# Designing a minibinder against a polyprenyl synthetase family protein

The surface this binder covers is mostly helical, with hydrophobic stretches among charged and polar side chains. It belongs to a polyprenyl synthetase family protein from an Anaerolineae bacterium, and the binder is an 82-residue miniprotein.

Target sequence: MNTAQSLEAVEQAMYQAIDSDVSVLRDASSHILQAGGKRIRPRLVLLACEAAGGKDLARVIPVAAAVELVHTASVVHDDINDHGVMRRGRPSVNSIWGRTFALLTGDFLFTCVYSLMAPYKDLNIILSDETTA

Starting binder: DEDEDYDERRRRYNRVEARMLMFILRILFEGAKENDLSDDFKEEIEELLEELMESIKKSGFSDDEKEALEDIINEIIDEINN

Here is the predicted structure of the unmutated complex.
């Protein structure tokens, strides 16, 4: 799988993760992701895997998707606090749906990270456990 | 009260993101030290790290989180240019 194929697989994984029965959460999450972006964090995961000698980028697609989604959740919350009305050339979630729903969208995106990371027990320990006990 | 909840959620999300980035960057750093990377691949890494540095500067990360992330990024750049 080359880099372009891996980045497309990351897109698919993100859209699958935000696919909610609550259509307005799915629509708000999709709105942010459809704005595009440089995907710096997914690209970083792929490059780190290759630098470490990894040959199968498919194994890290969920990690790459999770990093982008947690970043997206951070951005949604930052836009609320900073009164941001535009994001990636499109109206922000808080400007379209209001502050309260933008918060719910950010929280929803964060829960999607848990779903993506569930198979990676070592990484889940790192993300949830703040001590070396 | 409502503002305190927002700030706590924001700090938590930022902290989780920063920790994930640190983990990924440490993997990249160790890979760069232990493996013979092509010049083209090193250039790709450096370009992405410069983009990441700019993103970190605009982020909601704490000053300590920004410093730690920027420090490891600079170490990686030094390693691949060594």
């Amino acid at each position: 799988m080359n880099t372009a194929q891996s980045l497309e697989a990351v897109e698919q994984a993100m859209y699958q993760a935000i696919d909610s029965d609550v259509s307005v959460l799915r629509d708000a999450s999709s709105h942010i992701l459809q704005a595009g972006g440089k995907r710096i964090r997914p690209r970083l995961v792929l490059l780190a895997c290759e630098a470490a000698g990894g040959k199968d980028l498919a194994r890290v697609i969920p990690v790459a998707a999770a990093v982008e989604l947690v970043h997206t959740a951070s951005v949604v919350h930052d836009d609320i606090n900073d009164h941001g009305v535009m994001r990636r050339g499109r109206p922000s979630v808080n400007s379209i749906w209001g502050r309260t729903f933008a918060l719910l969208t950010g929280d929803f995106l964060f829960t999607c990270v848990y779903s993506l990371m569930a198979p990676y027990k070592d990484l889940n320990i790192i993300l949830s456990d703040e001590t070396t006990a | 009260d409502e503002d305190e909840d927002y700030d706590e959620r924001r700090r938590r999300y930022n902290r989780v993101e920063a920790r994930m980035l640190m983990f990924i960057l440490r993997i990249l750093f160790e890979g760069a030290k232990e493996n013979d990377l092509s010049d083209d691949f090193k250039e790709e890494i450096e370009e992405l790290l410069e983009e990441l540095m700019e993103s970190i500067k605009k982020s909601g990360f704490s000053d300590d989180e920004k410093e730690a992330l920027e420090d490891i990024i600079n170490e990686i750049i030094d390693e691949i240019n060594n």

All structures and binding outcomes here come from computation, not measurement. Each candidate adds substitutions to the baseline, the best design so far. Substituted positions always belong to the binder, and the residues they contact belong to the target.

## Phenylalanine 23 to isoleucine, leucine 37 to tyrosine, isoleucine 45 to phenylalanine, glutamate 51 to leucine

What happens when hydrophobic contacts are reshaped and a charge removed? Phe23, in the first helix, meets Leu123 and Ile126, and loop residue Leu37 meets Ala51. In the second helix, Ile45 grazes Leu47, while Glu51 touches Ile40 and pairs with Arg43.

Predicted binding is essentially unchanged, and the baseline stays. Ile23 keeps both partners, Tyr37 only brushes Ala51, Phe45 rests on Leu47, and Leu51 meets Lys38 and Ile40. New packing may offset the lost salt bridge.

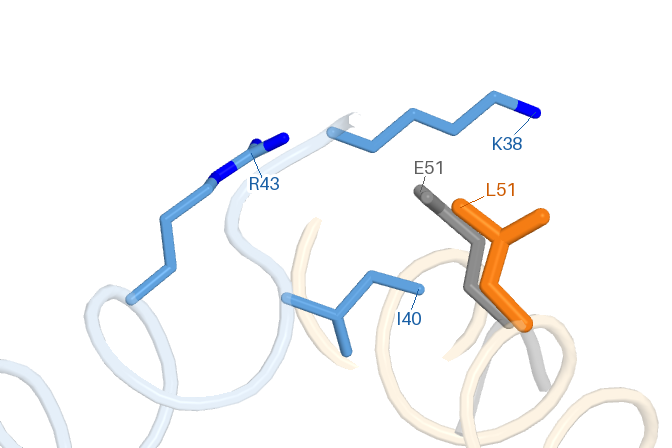
Glutamate 51 to leucine near the target's Lys38, Ile40 and Arg43, with the old side chain gray, the new one orange and target residues blue. Only one of the repeated predictions is pictured each time, with dashes for its possible hydrogen bonds; the description keeps to bonds found in a majority of the models.

## Aspartate 7 to valine, arginine 12 to lysine, leucine 21 to isoleucine, phenylalanine 23 to leucine

How sensitive is the first helix? Asp7 grazes Asn81, Arg12 grazes Tyr114, and Leu21 lightly touches Arg41, Leu44 and Val67. Phe23 lies against Leu123 and Ile126.

The prediction is level, so nothing is kept. Val7 and Lys12 remain marginal, Ile21 meets Arg41, and Leu23 retains Leu123. Position 23 seems not to need a ring.

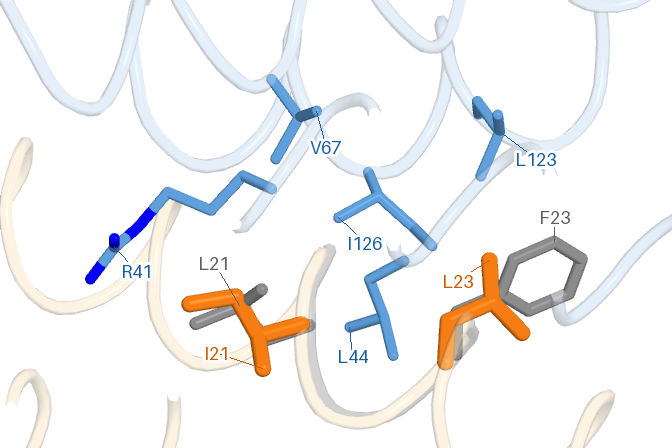
Phenylalanine 23 to leucine and leucine 21 to isoleucine, with the target's Arg41, Leu44, Val67, Leu123 and Ile126.

## Tyrosine 6 to isoleucine, tyrosine 13 to alanine

What follows from replacing two first-helix rings? Tyr6 covers Arg99 and Leu103. Tyr13 lies against His77, Asp107 and Phe110, hydrogen-bonding to Asp107.

This candidate comes out ahead in the prediction and becomes the baseline. Ile6 meets Ile80 and Leu103. Ala13 touches Ser74 and Phe110, and its backbone hydrogen-bonds to Ser74. Less bulk may let the helix sit closer, though either substitution could be responsible.

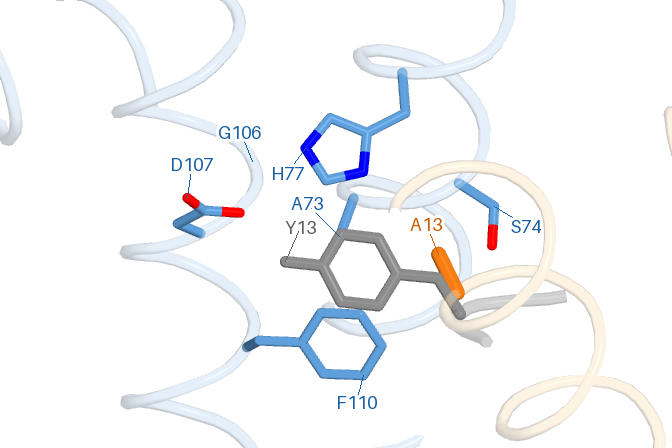
Tyrosine 13 to alanine, with the target's Ser74, His77, Asp107 and Phe110.

## Methionine 20 to leucine, asparagine 74 to aspartate

Does side-chain shape matter midway along the first helix? Met20 reaches Ala66, Val67 and Val70. The binder's Asn74, in the third helix, has no lasting contact.

The predicted effect is neutral, and the baseline stands. Leu20 only brushes Val67, Val70 and Leu123, and Asp74 stays off the interface. Methionine's reach appears dispensable.

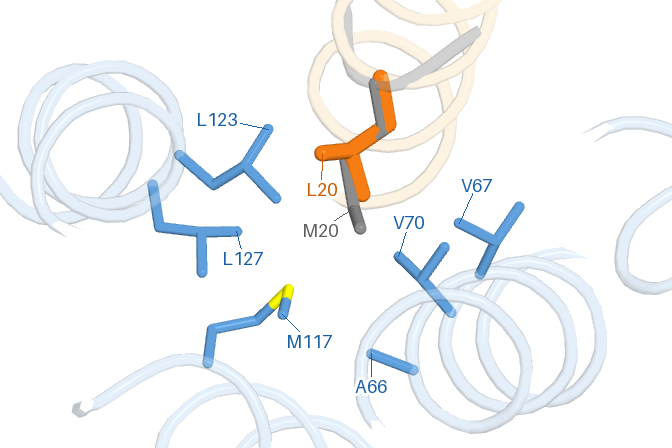
Methionine 20 to leucine, with the target's Ala66, Val67, Val70 and Leu123.

## Asparagine 14 to methionine, leucine 25 to glutamine, leucine 28 to phenylalanine, glutamate 44 to serine

How do changes across two helices combine? Asn14 hydrogen-bonds to Asp78, Leu25 meets Leu44, Leu28 meets Ala48, and Glu44 lies against Leu47.

The set is predicted to weaken binding greatly and is dropped. Met14, Gln25 and Ser44 hold no stable contacts, while Phe28 spreads over Leu47, Ala48 and Ala51. Lost contacts or an oversized ring could be the cause.

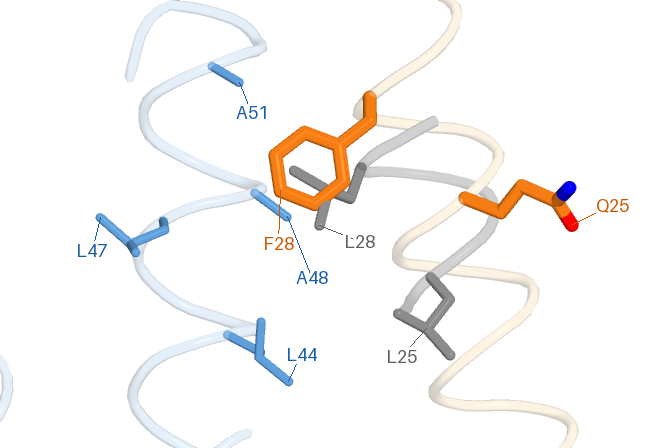
Leucine 28 to phenylalanine and leucine 25 to glutamine, with the target's Leu44, Leu47, Ala48 and Ala51.

## Asparagine 14 to aspartate, phenylalanine 41 to leucine

What do an added charge and a smaller hydrophobe do? Asn14 bonds to Asp78, and Phe41, in the second helix, covers Leu47, Glu50 and Ala51.

Predicted binding holds steady, leaving the baseline in place. Asp14 bonds to Ser74 instead, and Leu41 keeps only Glu50. The binder's Ile45 now meets Leu47, perhaps compensating.

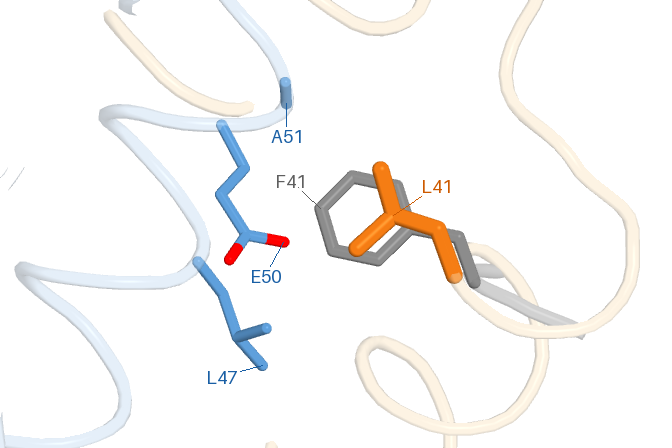
Phenylalanine 41 to leucine, with the target's Leu47, Glu50 and Ala51.

## Arginine 9 to asparagine, arginine 19 to glutamate, methionine 20 to tryptophan, phenylalanine 41 to isoleucine

What if charge and bulk are redistributed? Arg9 touches His77 and Leu103 and forms a salt bridge with Asp107. Arg19 meets Ile126, Met20 meets Ala66, Val67 and Val70, and Phe41 covers Leu47, Glu50 and Ala51.

The prediction shows no clear change, and the baseline remains. Asn9 and Ile41 keep only faint contacts and Glu19 none, while Trp20 extends to Val113 and Met117. Its extra packing may balance those losses.

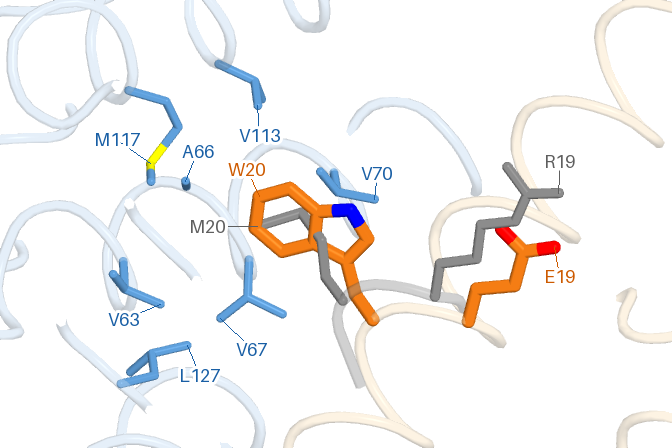
Methionine 20 to tryptophan and arginine 19 to glutamate, with the target's Ala66, Val67, Val70, Val113 and Met117.

## Methionine 20 to leucine, isoleucine 24 to alanine, serine 59 to threonine, glycine 60 to threonine

What comes of altering the first helix and a loop together? Met20 meets Ala66, Val67 and Val70, and Ile24 meets Leu44, Val45 and Val67. In the loop, Ser59 has no regular partner and Gly60 grazes Asp78.

The combination is predicted to boost binding, and all four substitutions enter the baseline. Leu20 touches Val67, Ala24 retains Leu44 and Val45, Thr59 hydrogen-bonds to Arg41, and Thr60 still grazes Asp78. Leu20 was neutral earlier, so the smaller Ala24 or the new hydrogen bond is a likelier contributor.

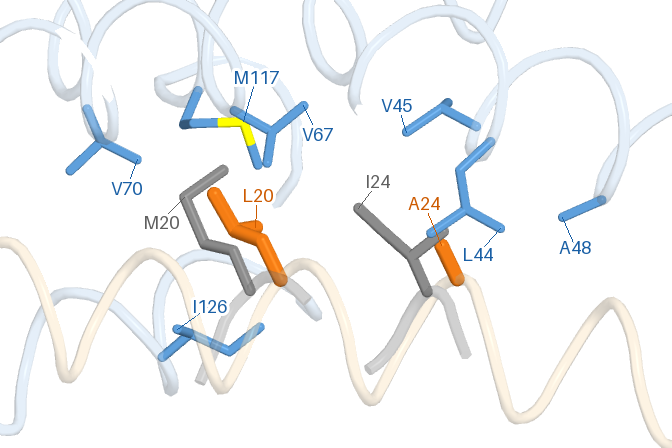
Methionine 20 to leucine and isoleucine 24 to alanine, with the target's Leu44, Val45, Val67 and Val70.

## Aspartate 7 to serine, arginine 9 to methionine, glycine 31 to phenylalanine, leucine 37 to valine

How do changes near both ends of the first helix fare? Asp7 now hydrogen-bonds to Asn81, and Arg9 pairs with Asp107. Gly31 grazes Ala51 and Ala52, and Leu37 meets Ala51.

The predicted effect is negative, so the baseline stays. Ser7 and Met9 lose those polar interactions, Phe31 presses on Ala51, and Val37 loses contact. Since Asn9 was tolerated, crowding at position 31 may matter more than the salt bridge.

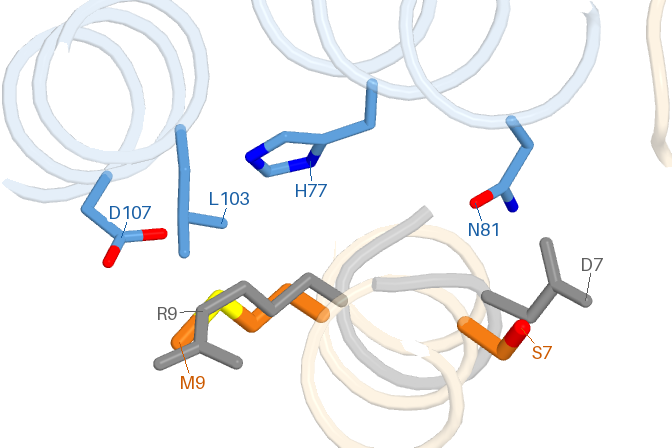
Arginine 9 to methionine and aspartate 7 to serine, with the target's His77, Asn81, Leu103 and Asp107.

## Glutamate 17 to leucine, threonine 59 to leucine

How does the target's Arg41 respond to nonpolar neighbors? Glu17 forms a salt bridge with it, touches Val70 and hydrogen-bonds to His71. Thr59 also bonds to Arg41.

The pair is predicted to diminish binding and is discarded. Leu17 still meets Val70 and His71, while Leu59 only grazes Arg41 and His71. Leucine's side chain cannot hydrogen-bond, which probably leaves these polar groups less satisfied.

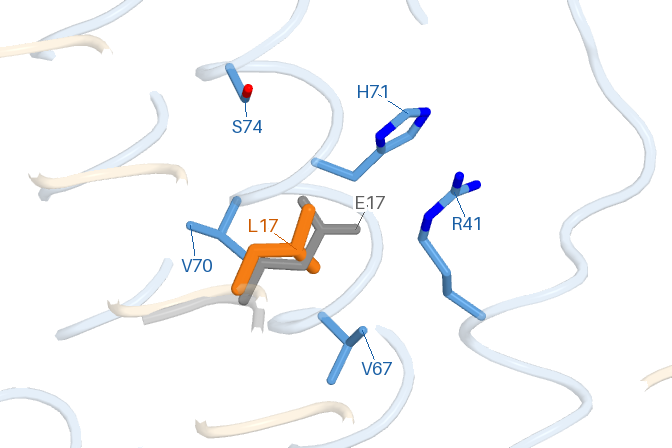
Glutamate 17 to leucine, with the target's Arg41, Val70 and His71.

## Arginine 12 to tyrosine, phenylalanine 41 to asparagine, leucine 52 to isoleucine, threonine 60 to tyrosine

What happens when one ring goes and two arrive? Arg12 now touches Phe110 and Glu130 and bonds to the Thr131 backbone. Phe41 covers Leu47, Glu50 and Ala51, Leu52 meets Ile40, and Thr60 grazes Asp78.

This candidate comes out far behind in the prediction and is not kept. Tyr12 bonds to Tyr114 and the Leu127 backbone, Tyr60 bonds to Asp82, and Ile52 adds Leu44. Asn41 loses contact, and removing hydrophobic cover there may outweigh the gains.

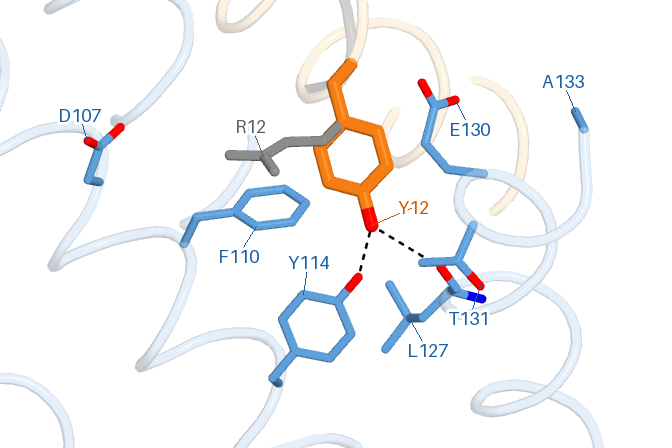
Arginine 12 to tyrosine, with the target's Phe110, Tyr114, Leu127, Glu130 and Thr131.

## Glutamate 2 to aspartate, alanine 13 to phenylalanine, leucine 28 to glycine, phenylalanine 41 to valine

What if one side chain grows while three shrink? Glu2 pairs with Arg99, Ala13 touches Ser74 and Phe110, Leu28 meets Ala48, and Phe41 covers Leu47, Glu50 and Ala51.

The predicted effect is strongly negative, and the baseline stands. Asp2 and Gly28 keep only faint contacts and Val41 none. Phe13 meets Ala73, His77, Gly106 and Phe110, but its bulk may displace the helix, and glycine may destabilize it.

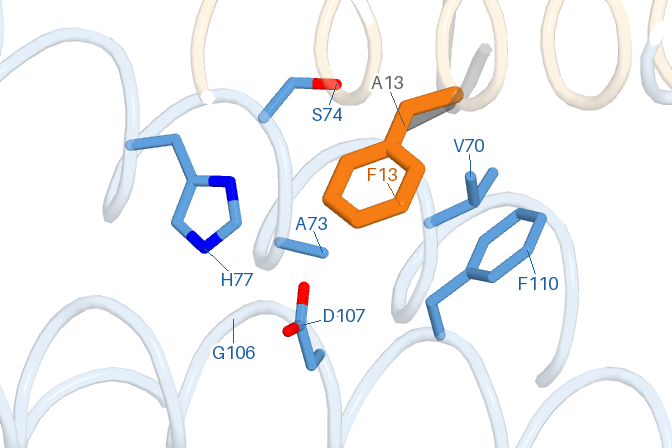
Alanine 13 to phenylalanine, with the target's Ala73, Ser74, His77, Gly106 and Phe110.

## Aspartate 3 to asparagine, aspartate 7 to lysine, arginine 10 to isoleucine, phenylalanine 29 to leucine

How much do the early charges matter? Asp3 pairs with Arg99, Asp3 and Asp7 bond to Asn81, and Arg10 touches Ser74 and Asp78. Phe29 has no lasting contact.

The candidate is about even in the prediction and is not adopted. Asn3 hydrogen-bonds to Arg99, Lys7 meets Asn81, and Ile10 meets His77, Asp78 and Asn81. Leu29 remains uninvolved. These charges seem replaceable.

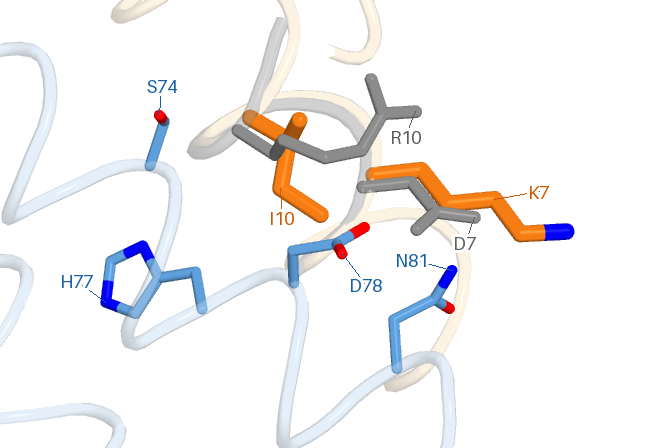
Arginine 10 to isoleucine and aspartate 7 to lysine, with the target's Ser74, His77, Asp78 and Asn81.

## Glycine 31 to leucine, serine 55 to methionine

What do larger side chains do at two small positions? Gly31 grazes Ala51 and Ala52, and Ser55, in the second helix, hydrogen-bonds to Arg41.

Together they are predicted to weaken binding sharply, so neither is kept. Leu31 presses on both alanines, and Met55 touches Arg41 without the hydrogen bond. Crowding, the lost bond or both could explain it.

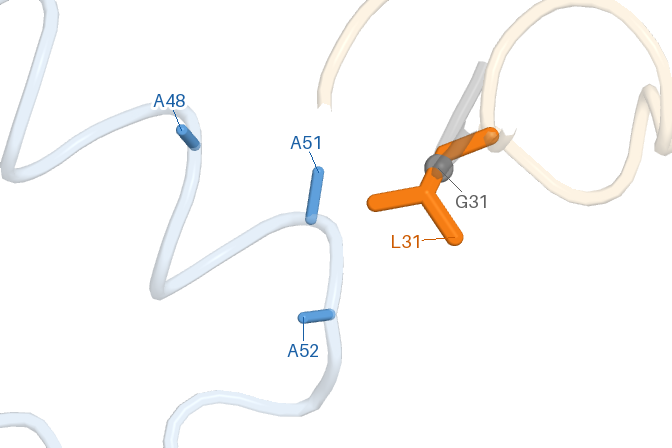
Glycine 31 to leucine, with the target's Ala48, Ala51 and Ala52.

## Arginine 9 to alanine, arginine 12 to leucine, leucine 52 to valine, serine 55 to valine

How does a less polar interface fare? Arg9 pairs with Asp107, Arg12 reaches Phe110, Glu130 and Thr131, Leu52 meets Ile40, and Ser55 bonds to Arg41.

It comes out behind in the prediction, and the baseline remains. Ala9 keeps only His77 and Leu12 only Phe110. Val52 retains Ile40, and Val55 just brushes Arg41. The lost polar interactions probably add up.

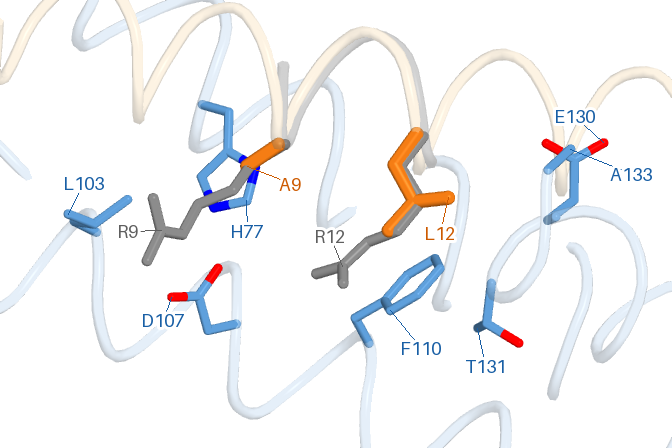
Arginine 9 to alanine and arginine 12 to leucine, with the target's His77, Asp107, Phe110, Glu130 and Thr131.

## Alanine 13 to tyrosine, leucine 20 to alanine, leucine 28 to aspartate, phenylalanine 61 to glutamate

What follows from restoring a tyrosine and replacing three hydrophobes? Ala13 touches Ser74 and Phe110, Leu20 meets Val67, Leu28 meets Ala48, and loop residue Phe61 grazes Arg41.

The set is predicted to diminish binding severely and is dropped. No reliable bound arrangement emerges, so contacts cannot explain the result. A charge facing the nonpolar Ala48 is one plausible problem.

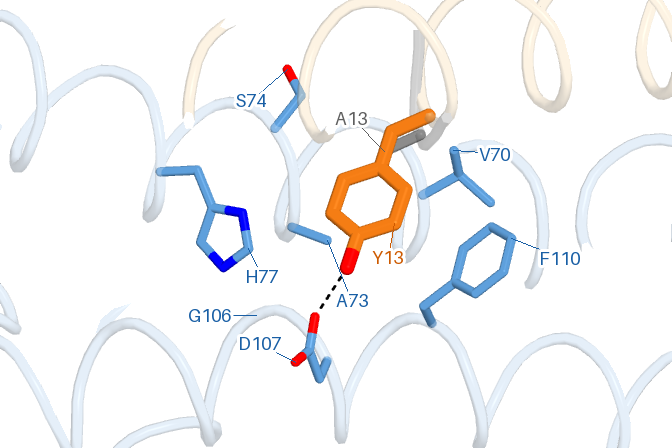
Alanine 13 to tyrosine, with the target's Ser74, His77, Asp107 and Phe110.

## Asparagine 14 to tyrosine, glutamate 17 to arginine

What do an added ring and a reversed charge do? Asn14 now grazes Ser74, while Glu17 pairs with Arg41 and bonds to His71.

The predicted effect is negative, leaving the baseline unchanged. Tyr14 bonds to Asp78, and Arg17 to His71 and Ser74. However, Arg17 puts a positive charge beside Arg41, and repulsion probably replaces attraction.

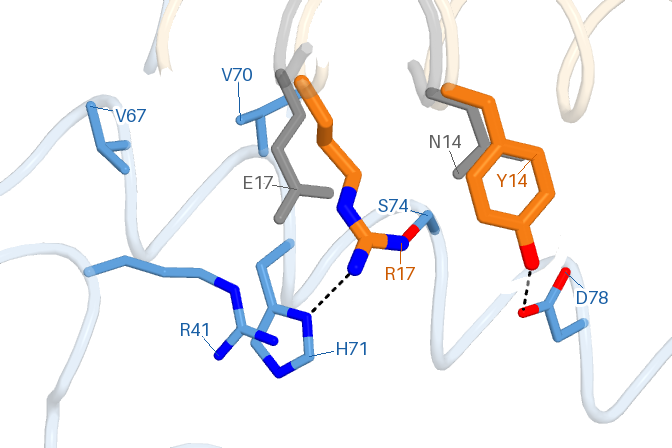
Glutamate 17 to arginine and asparagine 14 to tyrosine, with the target's Arg41, His71, Ser74 and Asp78.

## Glutamate 2 to arginine, aspartate 3 to asparagine, isoleucine 6 to valine, arginine 9 to tyrosine

How does reworking the binder's tip play out? Glu2 and Asp3 pair with Arg99, Ile6 meets His77, Ile80 and Asn81, and Arg9 pairs with Asp107.

The changes are predicted to weaken binding and are not kept. Val6 meets Ile80, Asn81 and Leu103, and Tyr9 meets His77 and Leu103. Arg2 and Asn3 hydrogen-bond to Arg99, but the salt bridges are gone. Asn3 and an uncharged position 9 were tolerated earlier, so repulsion between Arg2 and Arg99 is a reasonable suspect.

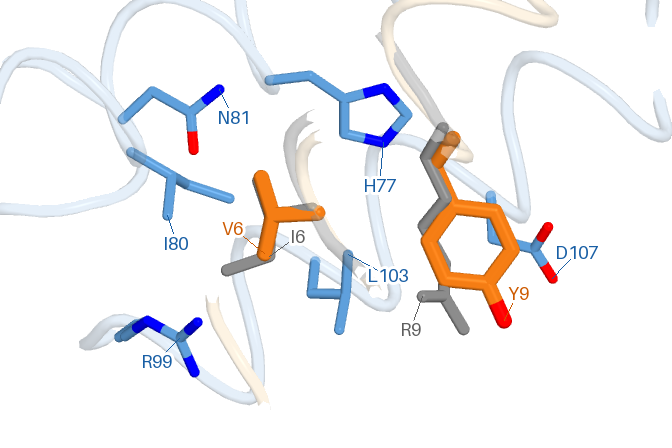
Isoleucine 6 to valine and arginine 9 to tyrosine, with the target's His77, Ile80, Asn81, Leu103 and Asp107.

## The resulting design

The best design carries Ile6, Ala13, Leu20, Ala24, Thr59 and Thr60. It comes out far ahead of the start in the prediction, with a confidently modelled interface.

Final binder: DEDEDIDERRRRANRVEARLLMFALRILFEGAKENDLSDDFKEEIEELLEELMESIKKTTFSDDEKEALEDIINEIIDEINN

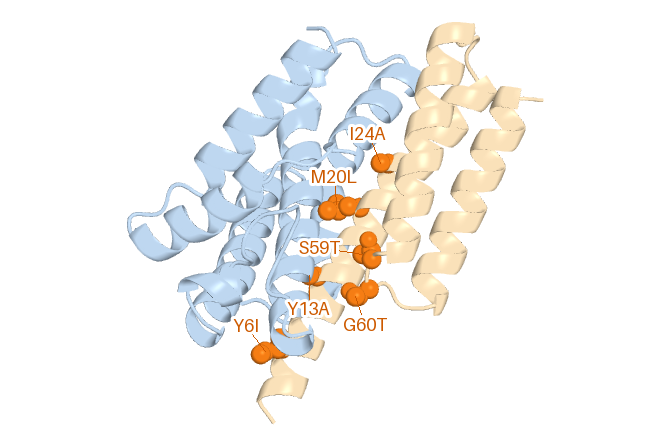
The final complex, with the target pale blue, the binder pale orange and side chains that differ from the start as orange spheres.

## What this target wants from a binder

The predictions favor polar partners for the target's Arg41: an acid at binder position 17 and small hydroxyl side chains at 55 and 59. They also favor an acid at position 2, facing Arg99. The binder's Arg9 and Arg12 suit the acidic region around Asp107 and Glu130, though Arg9 can be replaced in some combinations.

Hydrophobic binder residues at 20, 23, 25, 28, 41, 48 and 52 cover the target's Val67, Leu123 and the stretch from Ile40 to Ala51. Positions 20 and 23 accept several shapes, while 28 fares best as leucine and 41 as phenylalanine, leucine or isoleucine. Isoleucine at 6 and small residues at 13, 24 and 31 appear to suit a close fit.

The predictions disfavor bulk at binder positions 13 and 31, positive charge beside the target's Arg41 or Arg99, and polar replacements on the hydrophobic face. Because every candidate combines substitutions, these preferences remain inferences.